# Side chains at work: a minibinder against a bacterial VOC domain protein

Our target is a VOC domain-containing protein from bacteria: MANKMVFINLPVTDIKRATSFYEALGFVKNEEFSNETSSGMVWSESIWLMLLEHAFYQQFLNGRSIADTKKTSGALIAFSFDTPEEAKNFAKIAEENGGQSFQVDMGIPEDMMVGYEIVDPDGNQIESAWMKGY

We start from this 79-residue minibinder: SKEERLAEIAEIIKQAEEAVAAGDDIDVEELRKLAQQLLAILSEAAKSGEGPTGTEREGLSLLQFIFPLIAQLKKKQSQ

This is the structural model for those sequences.
């Protein structure tokens, strides 16, 4: 069976800045699917982020606007980790490289679940998550 | 020119469709080069701020199709 893949497109205003941010988080730039205004960022064999500067991202929208992520949210993209320390470190690296992070109290003990919200320099929101037994 | 760009995109689309039609005989490196050319032309065209034409829209759709296809074909070549 062919493996299914996901390519998640994120709008960015500065491709070099955005690429460096996601590289610091452990994504690997695929040069074959990148140019001066877009970067293919590999998380795993089947999970990619595509960072697209706004002019190119807009071409896919059929006249709709790119979301103003400073004031609105359209998606939360969660990445799972094997330990709570890895999930915490992912958020720490994001803050060290121009992002922001915070936690939301969901009423779940930290020995059962640890998660961080992360906002990249362009306002896109991702998450790191560890869950016991997962 | 815009006409020259559209003709180039149409040619890349034609070559990519022919390459995909080869099935097990697809030259993955040739398909990758076509994808990179298409990405470059469409990215540059987007800088004008004008919305895509019919041909450019076909190119954008094809680009979304070829990335997963190349990954699948690289797995076949490694088997």
């Amino acid at each position: 069976m062919a493996n299914k893949m996901v390519f998640i497109n994120l709008p960015v205003t500065d491709i070099k800045r955005a690429t460096s941010f996601y590289e610091a988080l452990g994504f690997v730039k695929n040069e074959e699917f990148s140019n001066e205004t877009s970067s293919g960022m590999v998380w795993s064999e089947s999970i990619w982020l595509m960072l697209l500067e706004h002019a190119f991202y807009q071409q896919f929208l059929n006249g709709r606007s790119i979301a103003d992520t400073k004031k609105t949210s359209g998606a939360l993209i969660a990445f799972s980790f094997d330990t709570p320390e890895e999930a915490k470190n992912f958020a720490k690296i994001a803050e060290e490289n121009g992002g922001q992070s915070f936690q939301v109290d969901m009423g779940i003990p930290e020995d059962m679940m640890v998660g961080y919200e992360i906002v990249d320099p362009d306002g896109n929101q991702i998450e790191s998550a560890w869950m016991k037994g997962y | 020119s815009k006409e020259e760009r559209l003709a180039e995109i149409a040619e890349i689309i034609k070559q990519a469709e022919e390459a995909v039609a080869a099935g097990d005989d697809i030259d993955v490196e040739e398909l990758r080069k076509l994808a990179q050319q298409l990405l470059a032309i469409l990215s540059e065209a987007a800088k004008s701020g004008e919305g895509p034409t019919g041909t450019e829209r076909e190119g954008l759709s094809l680009l979304q199709f070829i990335f997963p296809l190349i990954a699948q074909l690289k797995k076949k070549q490694s088997q």

The site has an aromatic middle, built from target Phe7, Phe33, Phe56 and Phe60, with polar target residues such as Glu32, Asn35 and Gln59 around it. The binder meets it with its second and third helices and the loop between them. All structures and binding effects here are computed, not measured, and may be mistaken. We compare each variant with the baseline, the best design so far.

## p.Gln36Lys + p.Gly51Pro

We begin with p.Gln36Lys + p.Gly51Pro, which is predicted to be neutral. Lysine rests against target Glu32 as glutamine does, but without the hydrogen bond to its backbone. Loop position 51 only grazes target Gln59 either way, and binder Arg57 loses its hydrogen bond to target Asn62. We keep neither swap.

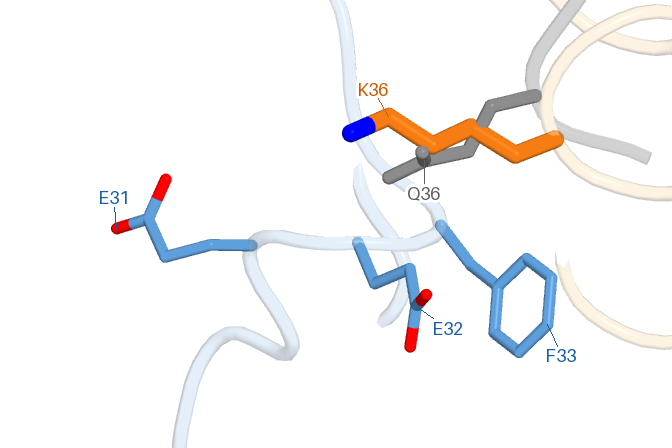
p.Gln36Lys beside target Glu31, Glu32 and Phe33, with the old side chain gray, the new one orange and target residues blue. These views use one predicted model apiece and draw its polar contacts as dashes; the description keeps to bonds found in a majority of the models.

## p.Arg32Thr

The single swap p.Arg32Thr gives a far better predicted binder. On helix 2, arginine forms a salt bridge with target Glu32, whereas threonine simply sits against it. Binder Arg57 again lets go of target Asn62. These losses do not explain the gain, but Thr32 enters the baseline.

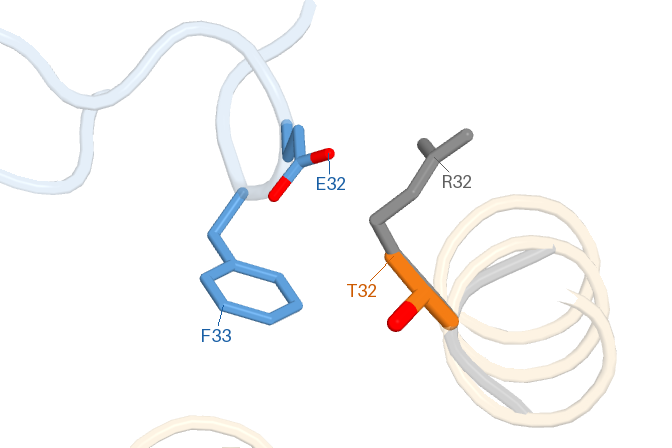
p.Arg32Thr with target Glu32 and Phe33.

## p.Glu50Ser + p.Leu60Lys

With p.Glu50Ser + p.Leu60Lys, the design is far less likely to bind, by the model. In the baseline, the backbone of binder Glu50 hydrogen-bonds to target Gln59, and binder Leu60 nestles against target Phe56, Gln59 and Phe60. The variant cannot be placed reliably. A charge among those rings is a plausible cause, though the swaps are not separated.

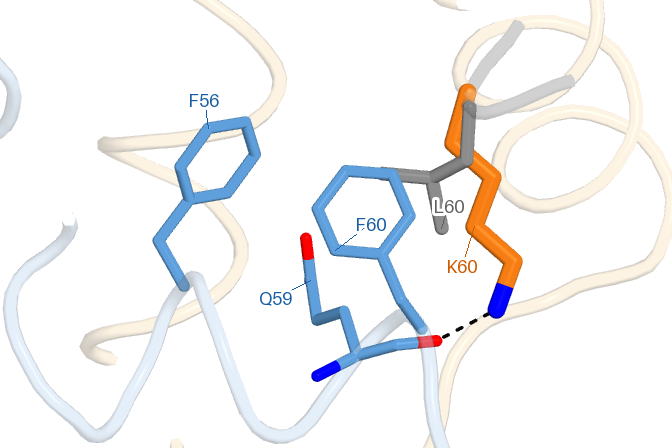
p.Leu60Lys with target Phe56, Gln59 and Phe60.

## p.Leu60Ser + p.Gln64Ala

Next, p.Leu60Ser + p.Gln64Ala is predicted to be strongly deleterious. Both original side chains reach from helix 3 to target Phe60, and with both shortened, no dependable binding arrangement emerges. We might infer that too little surface remains to cover the ring.

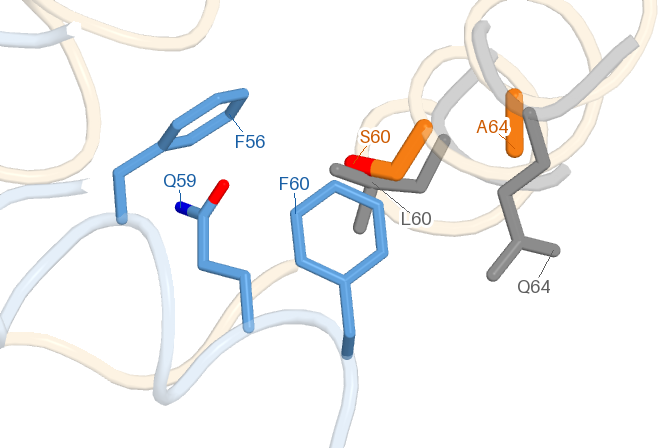
p.Leu60Ser + p.Gln64Ala near target Phe56, Gln59 and Phe60.

## p.Gln64Phe + p.Gln72Leu

The variant p.Gln64Phe + p.Gln72Leu is a much poorer predicted binder. Binder Gln64 leans on target Phe60, while binder Gln72 lies against target Met5 and hydrogen-bonds to the backbone of target Asn3. Neither replacement holds a lasting contact. Notice that greasier side chains do not automatically pack better.

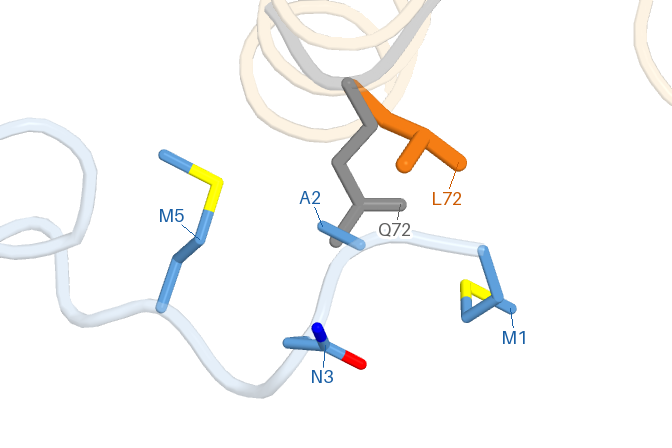
p.Gln72Leu beside target Met1, Ala2, Asn3 and Met5.

## p.Ala46Asp + p.Pro52Gln

By the model, p.Ala46Asp + p.Pro52Gln makes binding much less likely. Binder Ala46, on helix 2, tucks against target Ala55, Phe56 and Gln59, and binder Pro52 just brushes that glutamine. The variant's position is uncertain. Aspartate may be too large or too costly to strip of water here.

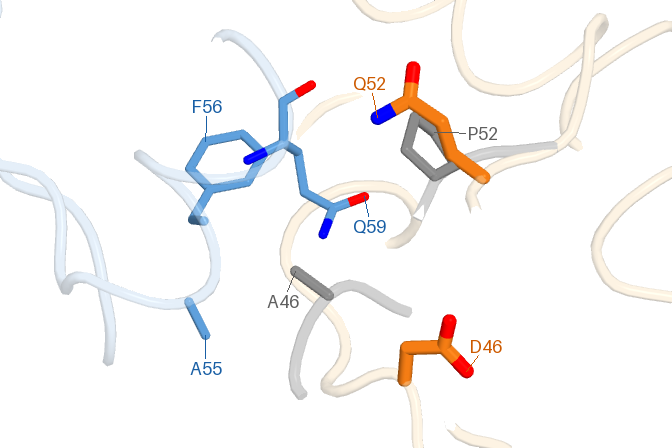
p.Ala46Asp + p.Pro52Gln laid onto the baseline's pose, with target Ala55, Phe56 and Gln59.

## p.Leu42Lys + p.Gln72Ile

Combining p.Leu42Lys + p.Gln72Ile yields a far poorer predicted binder. Binder Leu42 only skims target Phe56, binder Gln72 engages target Asn3 and Met5, and after the swaps we have no trustworthy complex. Lysine might disturb the binder's own packing, and isoleucine cannot offer glutamine's hydrogen bond. Either could matter.

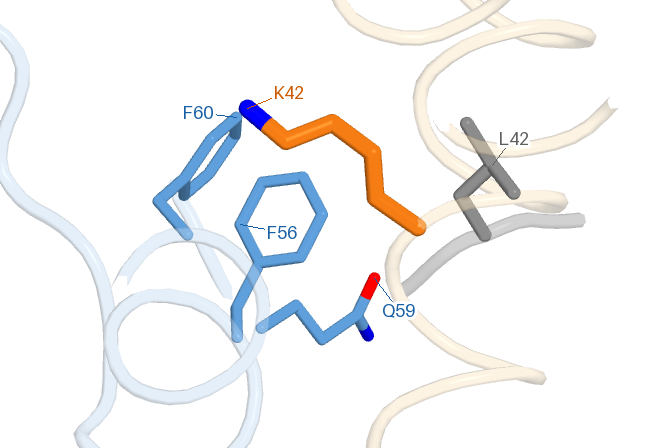
p.Leu42Lys near target Phe56, Gln59 and Phe60.

## p.Lys47Arg + p.Leu60Ala

The prediction for p.Lys47Arg + p.Leu60Ala is strongly deleterious. Where lysine hardly reaches target Thr37, arginine lies against it and forms a salt bridge with target Glu36. Alanine, however, keeps only target Phe60 of leucine's partners. Binder Ser43 trades target Phe56 for Thr37, and the loop's hydrogen bond to target Gln59 disappears. New polar contacts apparently cannot replace the lost packing.

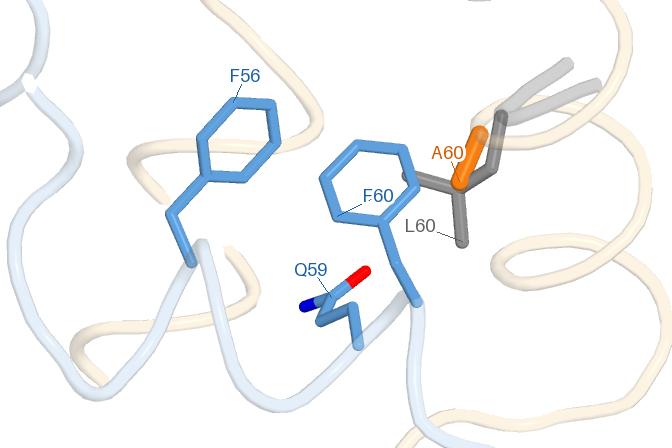
p.Leu60Ala with target Phe56, Gln59 and Phe60.

## p.Ser43Thr + p.Lys75Ile

Now p.Ser43Thr + p.Lys75Ile is predicted to be beneficial. Threonine preserves serine's hydrogen bond to target Asn35 and its contact with target Phe56, while adding a methyl group. On helix 3, isoleucine stays against target Glu45 but gives up lysine's salt bridge. Snugger packing at either position could account for the gain. Both swaps join Thr32 in the baseline.

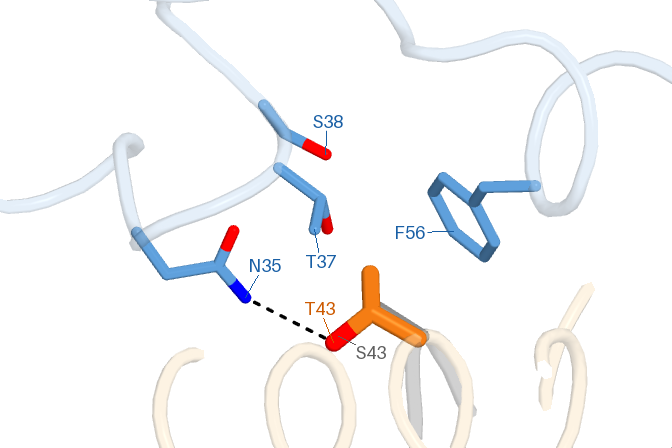
p.Ser43Thr among target Asn35, Thr37, Ser38 and Phe56.

## p.Thr43Met + p.Ala46Arg

With p.Thr43Met + p.Ala46Arg, we get a much poorer predicted binder. The original compact residues both touch target Phe56, and with long replacements the binder has no reliable placement. Crowding is a reasonable guess, and methionine also lacks the hydroxyl that bonds to target Asn35.

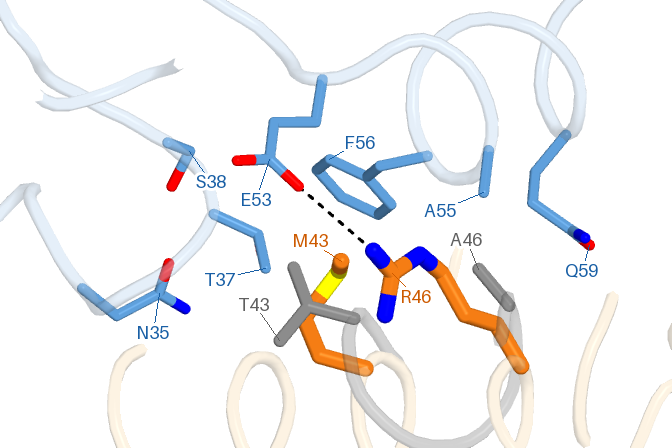
p.Thr43Met + p.Ala46Arg with target Asn35, Thr37, Ser38, Glu53, Ala55, Phe56 and Gln59.

## p.Lys74Arg

The swap p.Lys74Arg leaves the design about as likely to bind, by the model. Either side chain forms a salt bridge from helix 3 to target Glu32, which fits the result. Binder Glu29 also comes near that like-charged glutamate. The baseline keeps lysine.

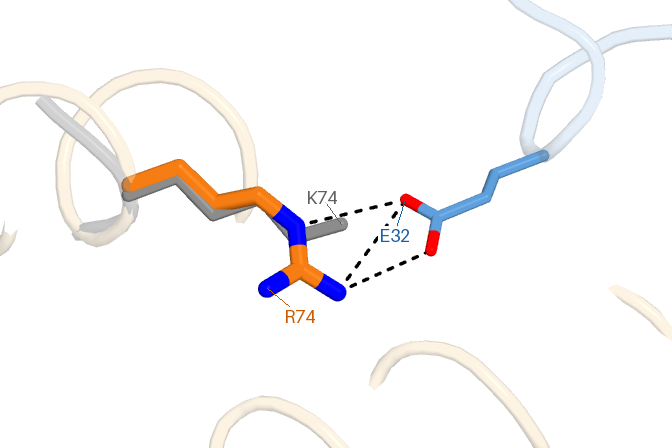
p.Lys74Arg beside target Glu32.

## p.Ala46Leu

On its own, p.Ala46Leu is predicted to be highly deleterious. Alanine's fit against target Ala55, Phe56 and Gln59 gives way to an uncertain complex. This time position 46 is isolated, and because leucine is uncharged, limited room is the likeliest explanation.

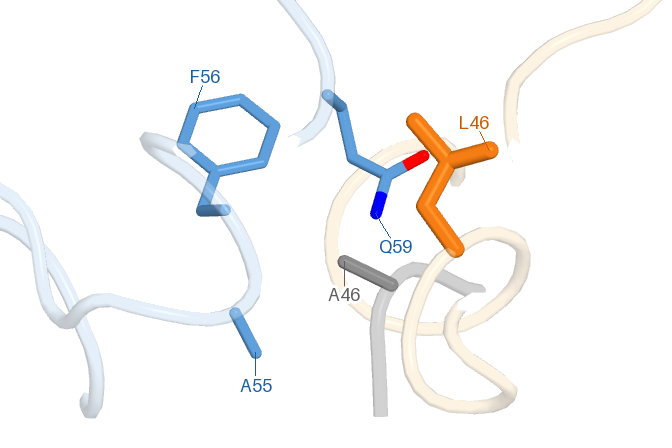
p.Ala46Leu with target Ala55, Phe56 and Gln59.

## p.Ala40Asn + p.Gly51Pro

The variant p.Ala40Asn + p.Gly51Pro is more likely to bind, by the model. Alanine scarcely reaches target Asn35 from helix 2, whereas asparagine's amide hydrogen-bonds to it, and binder Leu39 gains contact with target Ser34. Proline, like glycine, only grazes target Gln59. The new bond is an attractive explanation, but proline may also stiffen the loop, and neither swap is tested alone. We carry both forward.

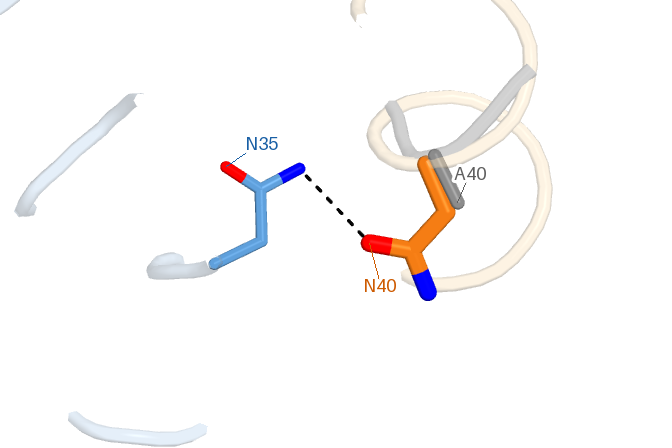
p.Ala40Asn beside target Asn35.

## p.Phe65Gln

For p.Phe65Gln, the predicted effect is neutral. Neither side chain at this helix 3 position keeps in touch with the target, which probably explains why so different a chemistry matters so little. The baseline stands.

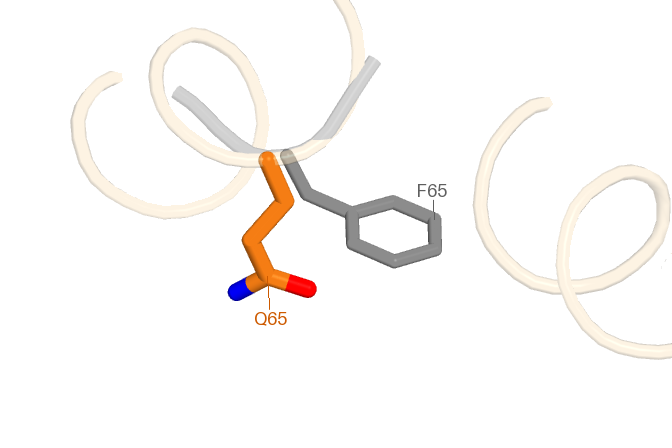
p.Phe65Gln, with no target residue close enough to draw.

## p.Pro68Leu + p.Lys74Asp

Together, p.Pro68Leu + p.Lys74Asp make a far poorer predicted binder. Leucine meets target Phe7 as proline does, but aspartate loses the salt bridge to target Glu32. Binder Ile75 picks up target Asn3 and Met5, and binder Ser78 hydrogen-bonds to target Glu45, without making up the difference. Charge repulsion is a natural suspect, though leucine's bulk may contribute.

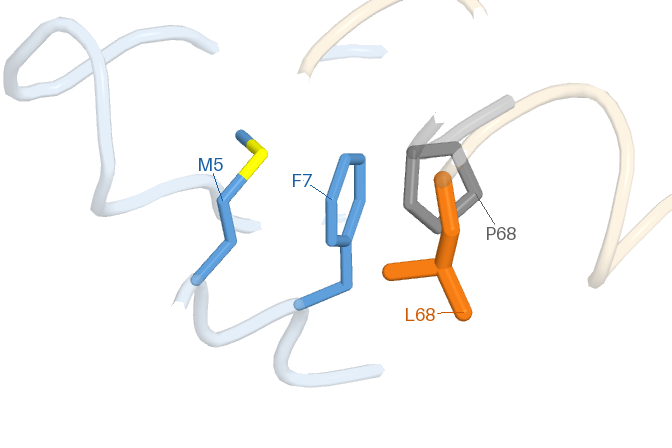
p.Pro68Leu near target Met5 and Phe7.

## p.Ala46Arg + p.Ile75Trp

By the model, p.Ala46Arg + p.Ile75Trp is much less likely to bind. Arginine retains alanine's partners, and tryptophan adds contact with target Asn3 and a hydrogen bond to target Glu45. Yet binder Glu50 loses its bond to target Gln59, and binder Gln72 leaves target Met5. This fits crowding at position 46, without clearing tryptophan.

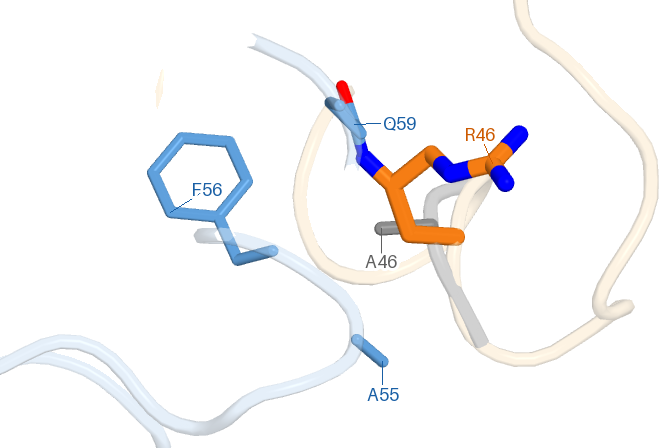
p.Ala46Arg with target Ala55, Phe56 and Gln59.

## p.Leu60Tyr + p.Lys74Arg

The pair p.Leu60Tyr + p.Lys74Arg is predicted to be strongly deleterious. Tyrosine touches the same residues as leucine, and arginine preserves the salt bridge, but binder Glu50 and Pro52 both part from target Gln59. Since p.Lys74Arg alone is neutral on an earlier baseline, suspicion falls on tyrosine, whose larger ring may displace the loop.

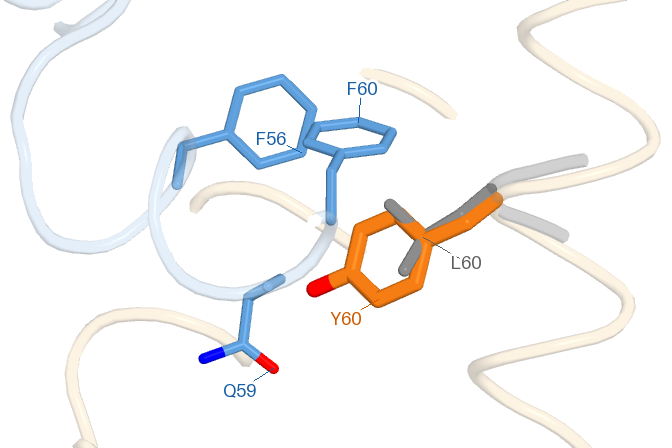
p.Leu60Tyr among target Phe56, Gln59 and Phe60.

## p.Pro52Leu + p.Phe67Lys

With p.Pro52Leu + p.Phe67Lys, we have a comparable predicted binder. Leucine keeps proline's contact with target Gln59 and adds a backbone hydrogen bond. Lysine stays on target Phe33 and exchanges target Met50 for Phe7, perhaps using its hydrocarbon stem. Binder Arg57 bonds to the backbone of target Gln59 as binder Leu60 leaves that residue. Gains and losses may cancel, and neither swap is kept.

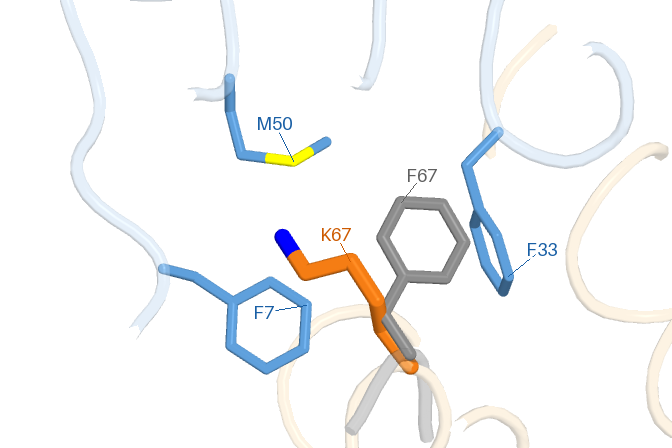
p.Phe67Lys with target Phe7, Phe33 and Met50.

## p.Leu39Ser + p.Asn40Ser

The variant p.Leu39Ser + p.Asn40Ser is a poorer predicted binder. Binder position 39 gives up packing against target Ser34, Asn35 and Phe56 for a hydrogen bond to that asparagine, while position 40 loses its own bond to it. Elsewhere, binder Ala71 gains target Phe33, but binder Pro52 and Phe67 lose target Gln59 and Met50, respectively. The serines seem too short to cover this patch.

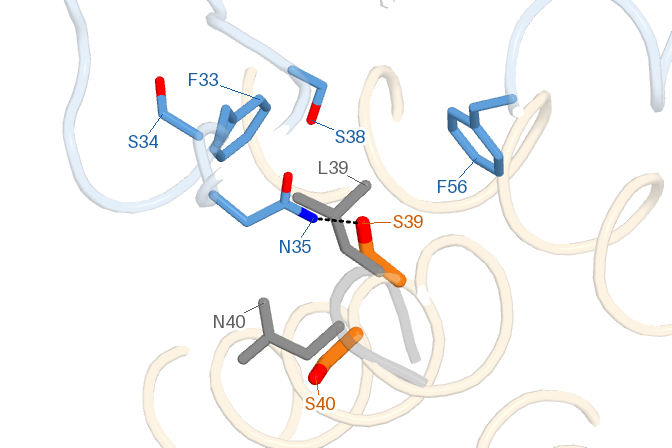
p.Leu39Ser + p.Asn40Ser near target Phe33, Ser34, Asn35, Ser38 and Phe56.

## p.Arg32Thr + p.Ala40Asn + p.Ser43Thr + p.Gly51Pro + p.Lys75Ile

These swaps make up our best design, a far better predicted binder than the start, with a confidently modelled interface: SKEERLAEIAEIIKQAEEAVAAGDDIDVEELTKLAQQLLNILTEAAKSGEPPTGTEREGLSLLQFIFPLIAQLKIKQSQ

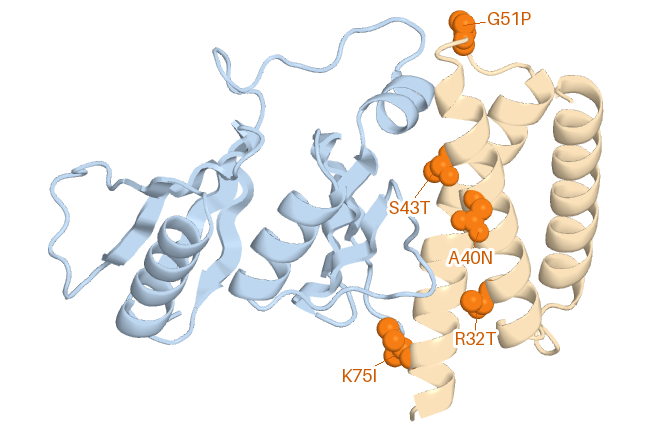
The whole final complex, with the target pale blue, the binder pale orange and side chains that differ from the start as orange spheres.

So what does this target want? The predictions favor a closely fitted nonpolar surface against the target helix bearing Phe56, Gln59 and Phe60. On the binder, that means little alanine at 46 and leucine at 60, supported by Leu39 and Gln64. Every variant that enlarges position 46 or replaces Leu60 fares far worse, although only p.Ala46Leu is tested alone.

Around that center, the predictions favor binder Asn40 and Thr43 hydrogen-bonding to target Asn35, and a loop that stays against target Gln59. Along helix 3, they favor keeping Pro68 on target Phe7, Gln72 on target Met5, and lysine or arginine at 74 facing target Glu32. Binder position 65 tolerates glutamine, and 67 accepts lysine, at least alongside Leu52.

Salt bridges deserve individual judgment: threonine far outperforms arginine at binder position 32, and the best design has isoleucine at 75. What the predictions advise us to avoid is bulk at 46, a change of size or charge at 60 and, more tentatively, an acid at 74 or an aliphatic replacement at 72.